# Minibinder variants against an Actinomycetes DUF5753 domain-containing protein

The target is a DUF5753 domain-containing protein from Actinomycetes.

Target sequence: MRTGADRSAELLEVFRLRSEERLRKECTHEVTAAHDAAPSGPHDDRTQRVLRALRSLPVSGKHIIFSEGPDGPWRVSKIALGMPGNLLLTEQSFGDYEDAMRYIFTARVAALQQN

Starting binder sequence: GVVPLGPAGYPLIQILERVVGMNLAVIDKSPKGQAEFLRKHLSKRKLRRLVRALRRARREFIRALRREPTPELRQAIRELQELIDELERVIRRM

Backbone model:
């Protein structure tokens, strides 16, 4: 999908690590402010690139929004890989989907900055 | 709490995020319920993009299954096909 050359797990891992280093540098205050102002967009090219990259990060431990219904509430969860895989629900919940998006963005950036 | 994911749940989360920008784990309900949930949150254009991505993912799983058959891959392929079918029905109604 986003990787053009998925020939081996080793090559894919090297590509992923380089992408994360670049992503850390692009997560500026300007990008965060642009996302917070309008999480659903529209966004400039830089903010859109950051969003696509955050969405493409590996799923293990990744923060994601969960809801049992189409109108919320929007609960923050984390993906726990296993057999079978699970969502681990947190106590963070929002009535507004865009507030959940703001939280998720911040949580993903924070996790990335901590290595 | 803990909510279990089916074999296609993890790939579906990735596809929703990467293709339609949706930060949401789809509730593990029937394919009909999942498709109706997605219809409520996505435009017809985004639903079509989602279906195309799901078909590509299904083809990739079929190729993987041919290299190394596993029950998990078979089940994921079935779950993807069922969701694709329900999404196409929903799209026809829009």
């Amino acid at each position: 999908m986003r990787t053009g050359a998925d020939r081996s797990a080793e090559l894919l891992e090297v590509f992923r690590l380089r992408s994360e280093e670049r992503l850390r540098k692009e997560c500026t205050h300007e990008v965060t402010a642009a996302h917070d102002a309008a999480p659903s967009g529209p966004h400039d090219d830089r903010t859109q690139r950051v969003l696509r990259a955050l969405r493409s990060l590996p799923v293990s431990g990744k923060h994601i929004i969960f809801s049992e219904g189409p109108d919320g509430p929007w609960r923050v969860s984390k993906i726990a890989l296993g057999m079978p895989g699970n969502l681990l629900l947190t106590e963070q919940s929002f009535g507004d989907y865009e507030d959940a998006m703001r939280y998720i963005f911040t949580a993903r950036v924070a996790a990335l900055q901590q290595n | 709490g803990v909510v279990p994911l089916g074999p296609a749940g993890y790939p579906l989360i990735q596809i929703l995020e990467r293709v339609v920008g949706m930060n949401l784990a789809v509730i593990d309900k029937s394919p009909k319920g999942q498709a109706e949930f997605l219809r409520k949150h996505l435009s017809k254009r985004k639903l079509r993009r989602l279906v195309r991505a799901l078909r590509r993912a299904r083809r990739e799983f079929i190729r993987a299954l041919r290299r190394e058959p596993t029950p998990e891959l078979r089940q994921a392929i079935r779950e993807l096909q069922e969701l694709i079918d329900e999404l196409e029905r929903v799209i026809r109604r829009m």

However plausible, all structures and binding effects described here are computed predictions, not measurements.

1. The binder mutation p.Arg18Asn leaves predicted binding unchanged from the starting design, which serves as the reference until a variant improves on it. In the first helix, both arginine and asparagine only graze target Arg55 and Ser56, so there is probably little to lose.

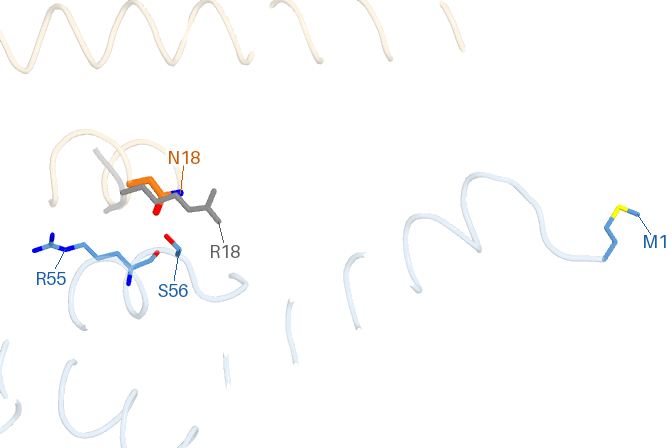
Binder p.Arg18Asn, with the old side chain in gray, the new one in orange, and target Arg55 and Ser56 in blue. Dashes in these pictures mark polar contacts in a single prediction; the text counts only contacts that most of the models share.

2. With p.Ala25Leu, predicted binding stays about level. The binder's loop alanine forms a backbone hydrogen bond with target Ile65 and rests against Leu87, whereas leucine merely brushes target Ile65, Phe66 and Ser67. The contacts do not explain why this loss is tolerated.

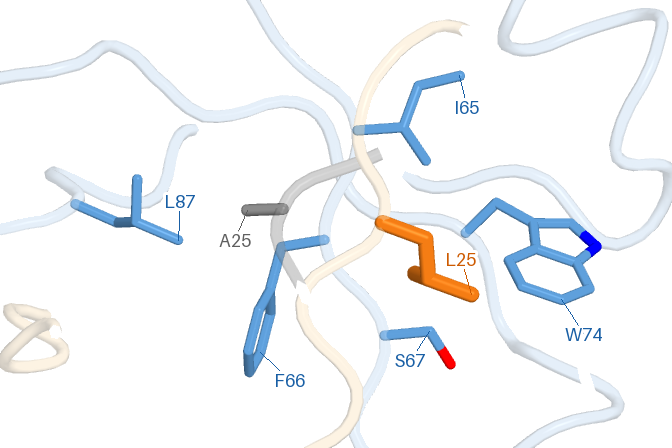
Binder p.Ala25Leu with target Ile65, Phe66, Ser67 and Leu87.

3. Together, p.Glu17Gln and p.Phe37Arg make no appreciable difference to predicted binding. In the binder's first helix, glutamine replaces salt bridges to target Lys62 and Arg108 with hydrogen bonds, which may be an adequate substitute. In the second helix, arginine trades packing against target Pro70 for a hydrogen bond to the Ser67 backbone.

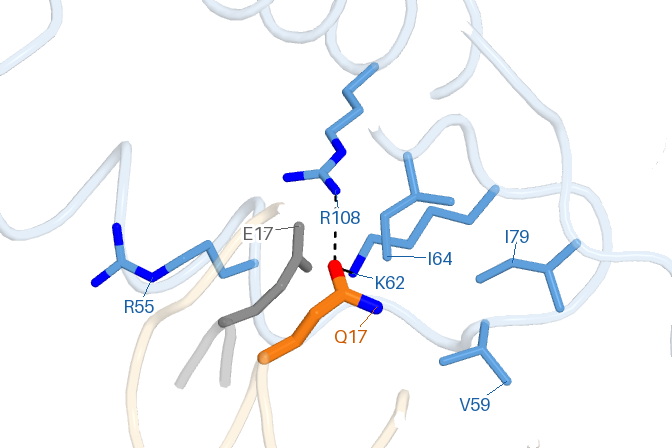
Binder p.Glu17Gln with target Lys62, Ile64 and Arg108.

4. The p.His41Thr variant is predicted to bind about as well as the reference. Histidine, in the second helix, hydrogen-bonds to the backbone of target Pro70 and touches Trp74. Threonine makes no lasting target contact, suggesting that these interactions contribute little.

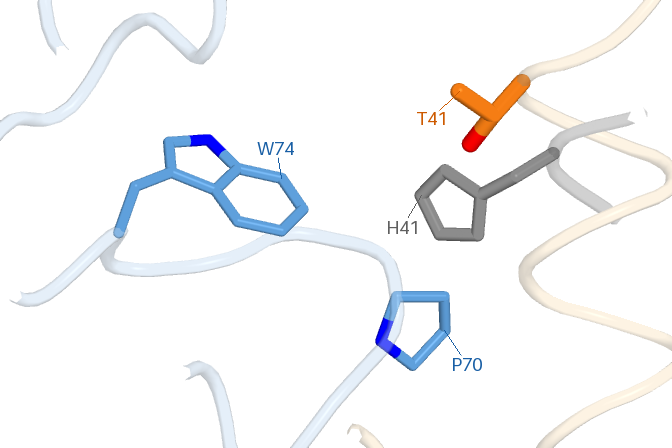
Binder p.His41Thr with target Pro70 and Trp74.

5. Predicted binding is unchanged by p.Asn23Val. Either loop residue lies against target Ile65 and uses its backbone to hydrogen-bond with Ile65 and Tyr97. Such bonds need no particular side chain, which may explain the tolerance.

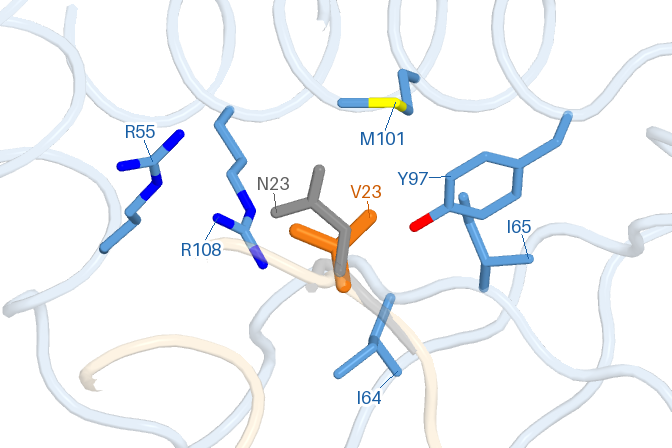
Binder p.Asn23Val with target Ile65 and Tyr97.

6. Introducing p.Arg18Tyr has essentially no effect on predicted binding. The aromatic ring only skims target Ser56 and, like arginine and asparagine at this helix position, finds no substantial partner.

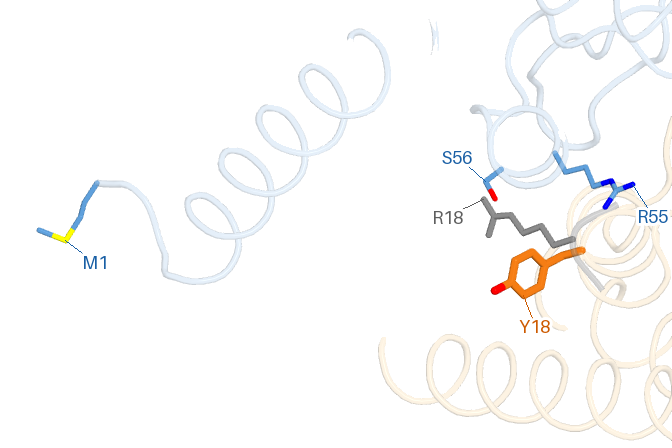
Binder p.Arg18Tyr with target Arg55 and Ser56.

7. The mutation p.Tyr10Ile greatly improves predicted binding, and this variant becomes the reference. Tyrosine in the first helix leans on target Leu81, whereas isoleucine meets Ile79, on a target strand. A compact aliphatic group probably fits this hydrophobic surface better than a long ring with a polar tip. Elsewhere, binder Met22 gains contact with target Tyr97, and binder Ala25 with target Ile64.

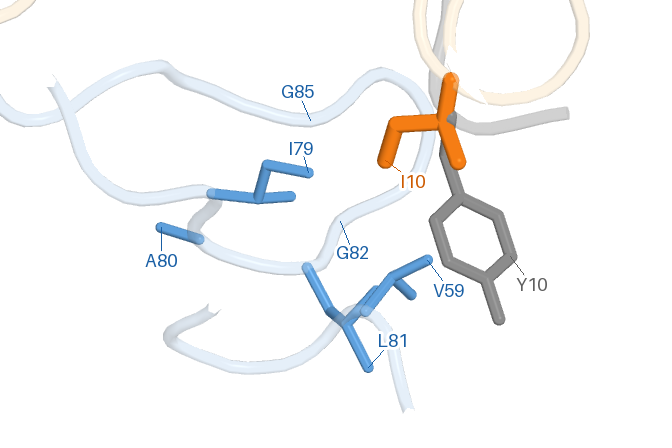
Binder p.Tyr10Ile with target Ile79 and Leu81.

8. With p.Glu17Asp, predicted binding is reduced. Aspartate retains the salt bridges to target Lys62 and Arg108 and the packing against Arg55 and Ile64, so its partners alone do not explain the decline. The shorter side chain may reach them with poorer geometry. Binder Met22 also loses contact with target Tyr97.

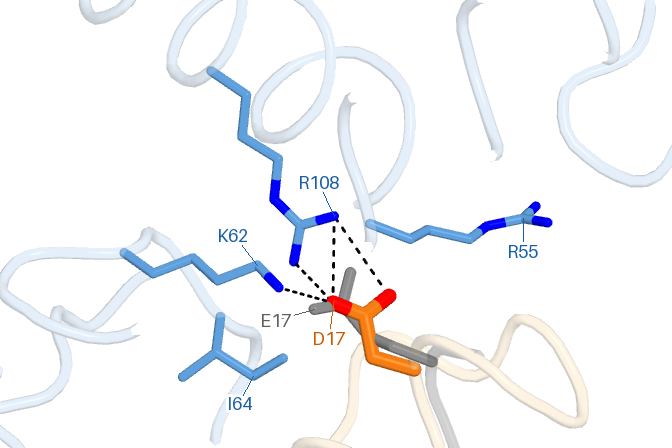
Binder p.Glu17Asp with target Arg55, Lys62, Ile64 and Arg108.

9. A variant combining p.Ala25Ile and p.His41Ile is predicted to bind worse. Binder residue 25 adds a backbone hydrogen bond with target Ser67 but no longer packs against Ile64 and Leu87. Binder residue 41 has no persistent target contact before or after. A branched side chain may fit the loop poorly, but neither mutation is tested alone.

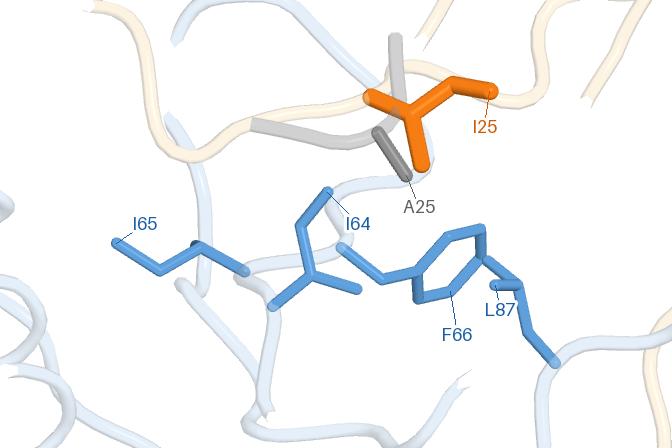
Binder p.Ala25Ile with target Ile64, Ile65 and Leu87.

10. The p.Glu17Tyr variant is predicted to bind much worse. Tyrosine hydrogen-bonds to target Lys62, Arg108 and the Leu54 backbone, but the salt bridges are gone. Binder Ile10 also loses its packing against target Ile79, suggesting that the bulky ring disturbs the neighboring interface.

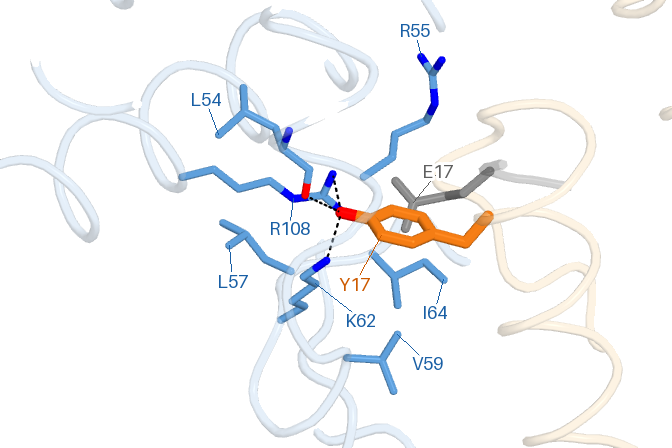
Binder p.Glu17Tyr with target Leu54, Lys62 and Arg108.

11. Pairing p.Leu5Met with p.Arg18Ala sharply reduces predicted binding. In the reference, binder loop residue Leu5 lies along target Gly85, Asn86 and Leu87 and forms a backbone hydrogen bond with Gly85, while binder Arg18 has no stable partner. The variant cannot be placed reliably on the target, so its contacts are unknown. Earlier tolerance at position 18 casts suspicion on the loss of leucine, without establishing it as the cause.

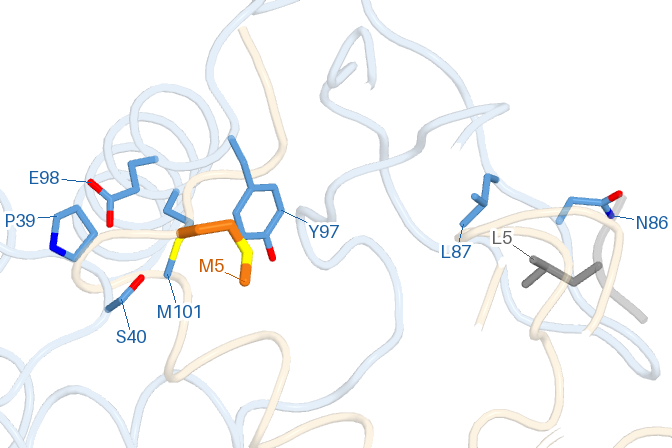
Binder p.Leu5Met, superimposed on the reference pose, with target Asn86 and Leu87.

12. When p.Asn23Asp and p.Asp28Val are combined, predicted binding is improved, and both enter the reference. Binder loop residue 23 exchanges contacts with target Ile65, Tyr97 and Ile104 for a salt bridge to Arg55. In the binder's second strand, residue 28 shifts its packing from target Pro70 to Gly69. Either the new charge pair or the removal of an acid near target Glu68 could help, but their effects are not separated.

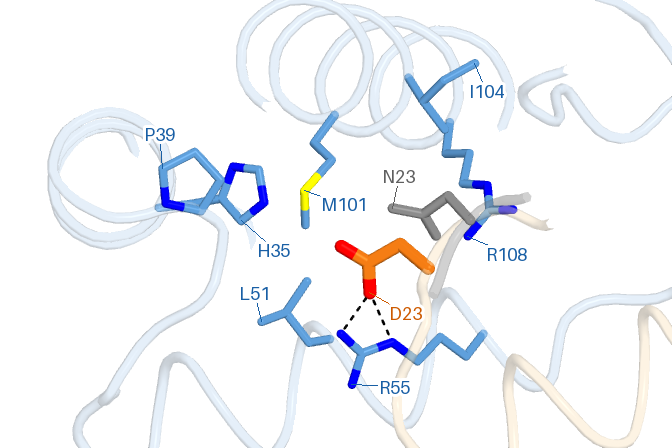
Binder p.Asn23Asp with target Leu51, Arg55 and Ile104.

13. The mutation p.Glu17Gly reduces predicted binding. Lacking a side chain, glycine gives up the salt bridges to target Lys62 and Arg108 and scarcely reaches Arg55. Its flexibility may also destabilize the binder's first helix.

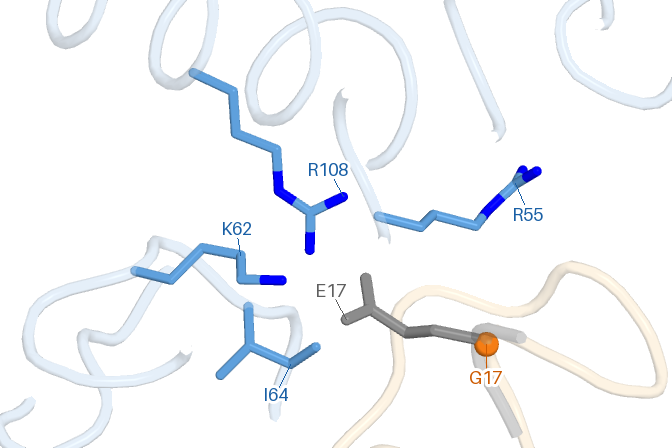
Binder p.Glu17Gly with target Arg55, Lys62 and Arg108.

14. With p.Ile27Trp, the design is predicted to bind worse. This second-strand position keeps its contact with target Phe66 and adds Glu68, so the contacts offer no direct explanation. The large indole may suit the strand less well than β-branched isoleucine.

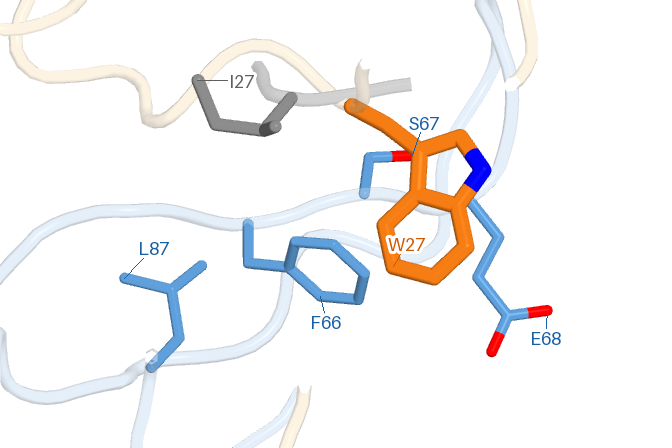
Binder p.Ile27Trp with target Phe66 and Glu68.

15. The p.Leu24Pro variant is predicted to bind much better and becomes the reference. Leucine in this loop touches target Ile65, while proline also reaches Met101 and Ile104 on a target helix. Neighboring binder Asp23 gains packing against target Leu51 and Arg55. The rigid ring plausibly holds the loop in a shape that complements this hydrophobic patch.

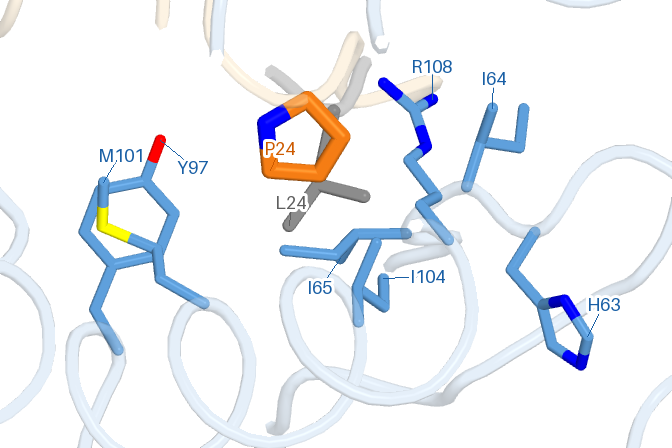
Binder p.Leu24Pro with target Ile65, Met101 and Ile104.

16. Introducing p.Ile27Lys greatly reduces predicted binding. Isoleucine pairs through backbone hydrogen bonds with target Ile65 and Ser67 and sits against Phe66 and Leu87. Lysine loses all of these and touches Gly69 instead. A charged group is probably unwelcome on this nonpolar surface, and may disrupt the strand pairing.

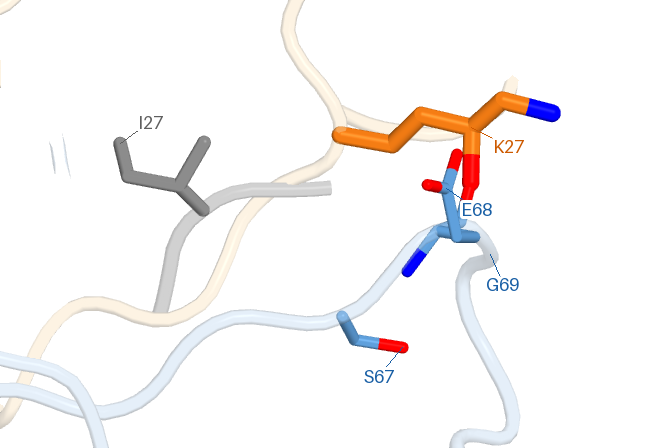
Binder p.Ile27Lys, with the reference binder superimposed on the variant pose, beside target Ser67, Glu68 and Gly69.

17. For p.Val26Ile, predicted binding is strongly reduced. Both second-strand residues contact target Ile65, Trp74 and Tyr97. Farther away, binder Ile13 and Gln14 lose their respective contacts with target Ile64 and Val59. The extra carbon may overfill a snug site and shift the binder.

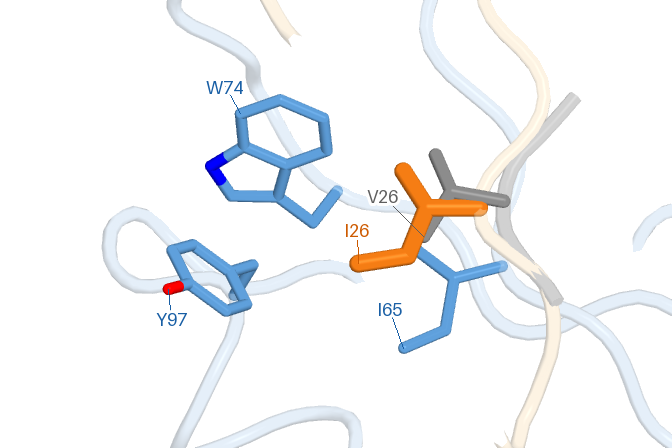
Binder p.Val26Ile with target Ile65, Trp74 and Tyr97.

18. The mutation p.Val3Ile leaves predicted binding about the same and is not retained. In the first strand, both residues rest on target Phe66 and Leu89 and pair with the Leu87 backbone. This site apparently has room for an extra carbon but gains nothing from it.

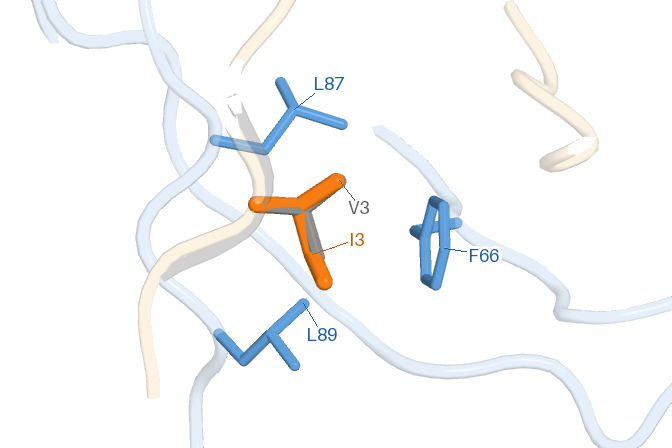
Binder p.Val3Ile with target Phe66, Leu87 and Leu89.

19. With p.Asp23Ser, predicted binding is unchanged, and the reference keeps aspartate. Serine loses contact with target Leu51 but still lies against Arg55, replacing the salt bridge with a hydrogen bond. A negative charge therefore seems dispensable at this loop position.

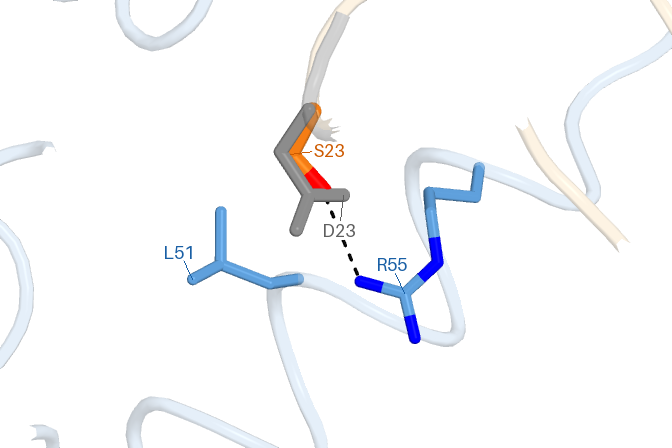
Binder p.Asp23Ser with target Leu51 and Arg55.

The best design overall is variant 15, which carries p.Tyr10Ile, p.Asn23Asp, p.Leu24Pro and p.Asp28Val. It is predicted to bind much better than the starting design, and its interface is modelled with confidence.

Final binder sequence: GVVPLGPAGIPLIQILERVVGMDPAVIVKSPKGQAEFLRKHLSKRKLRRLVRALRRARREFIRALRREPTPELRQAIRELQELIDELERVIRRM

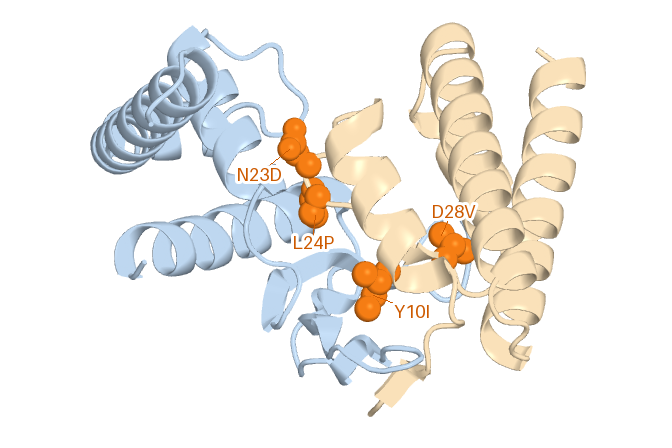
The final complex, with the target in pale blue, the binder in pale orange, and side chains that differ from the start as orange spheres.

The predictions favor a binder that pairs its backbone with the target's strands and covers nearby hydrophobic surfaces with compact side chains. Binder Val3 and Leu5 pair with target Leu87 and Gly85, while binder Ala25 and Ile27 follow the target strand from Ile65 to Ser67. The clearest gains come from binder Ile10, against target Ile79 and Leu81, and binder Pro24, against target Ile65, Met101 and Ile104. In the binder's second strand, valine is preferred at position 26 and isoleucine at 27. Binder position 17 favors glutamate facing target Lys62 and Arg108, although the similarly sized glutamine appears acceptable in a double mutant.

Binder positions 18, 23 and 41 tolerate the single mutations tried. The predictions argue against a shorter or aromatic residue at 17, added bulk at 26, and a charged or oversized side chain at 27. Less certainly, they also discourage replacing binder Leu5.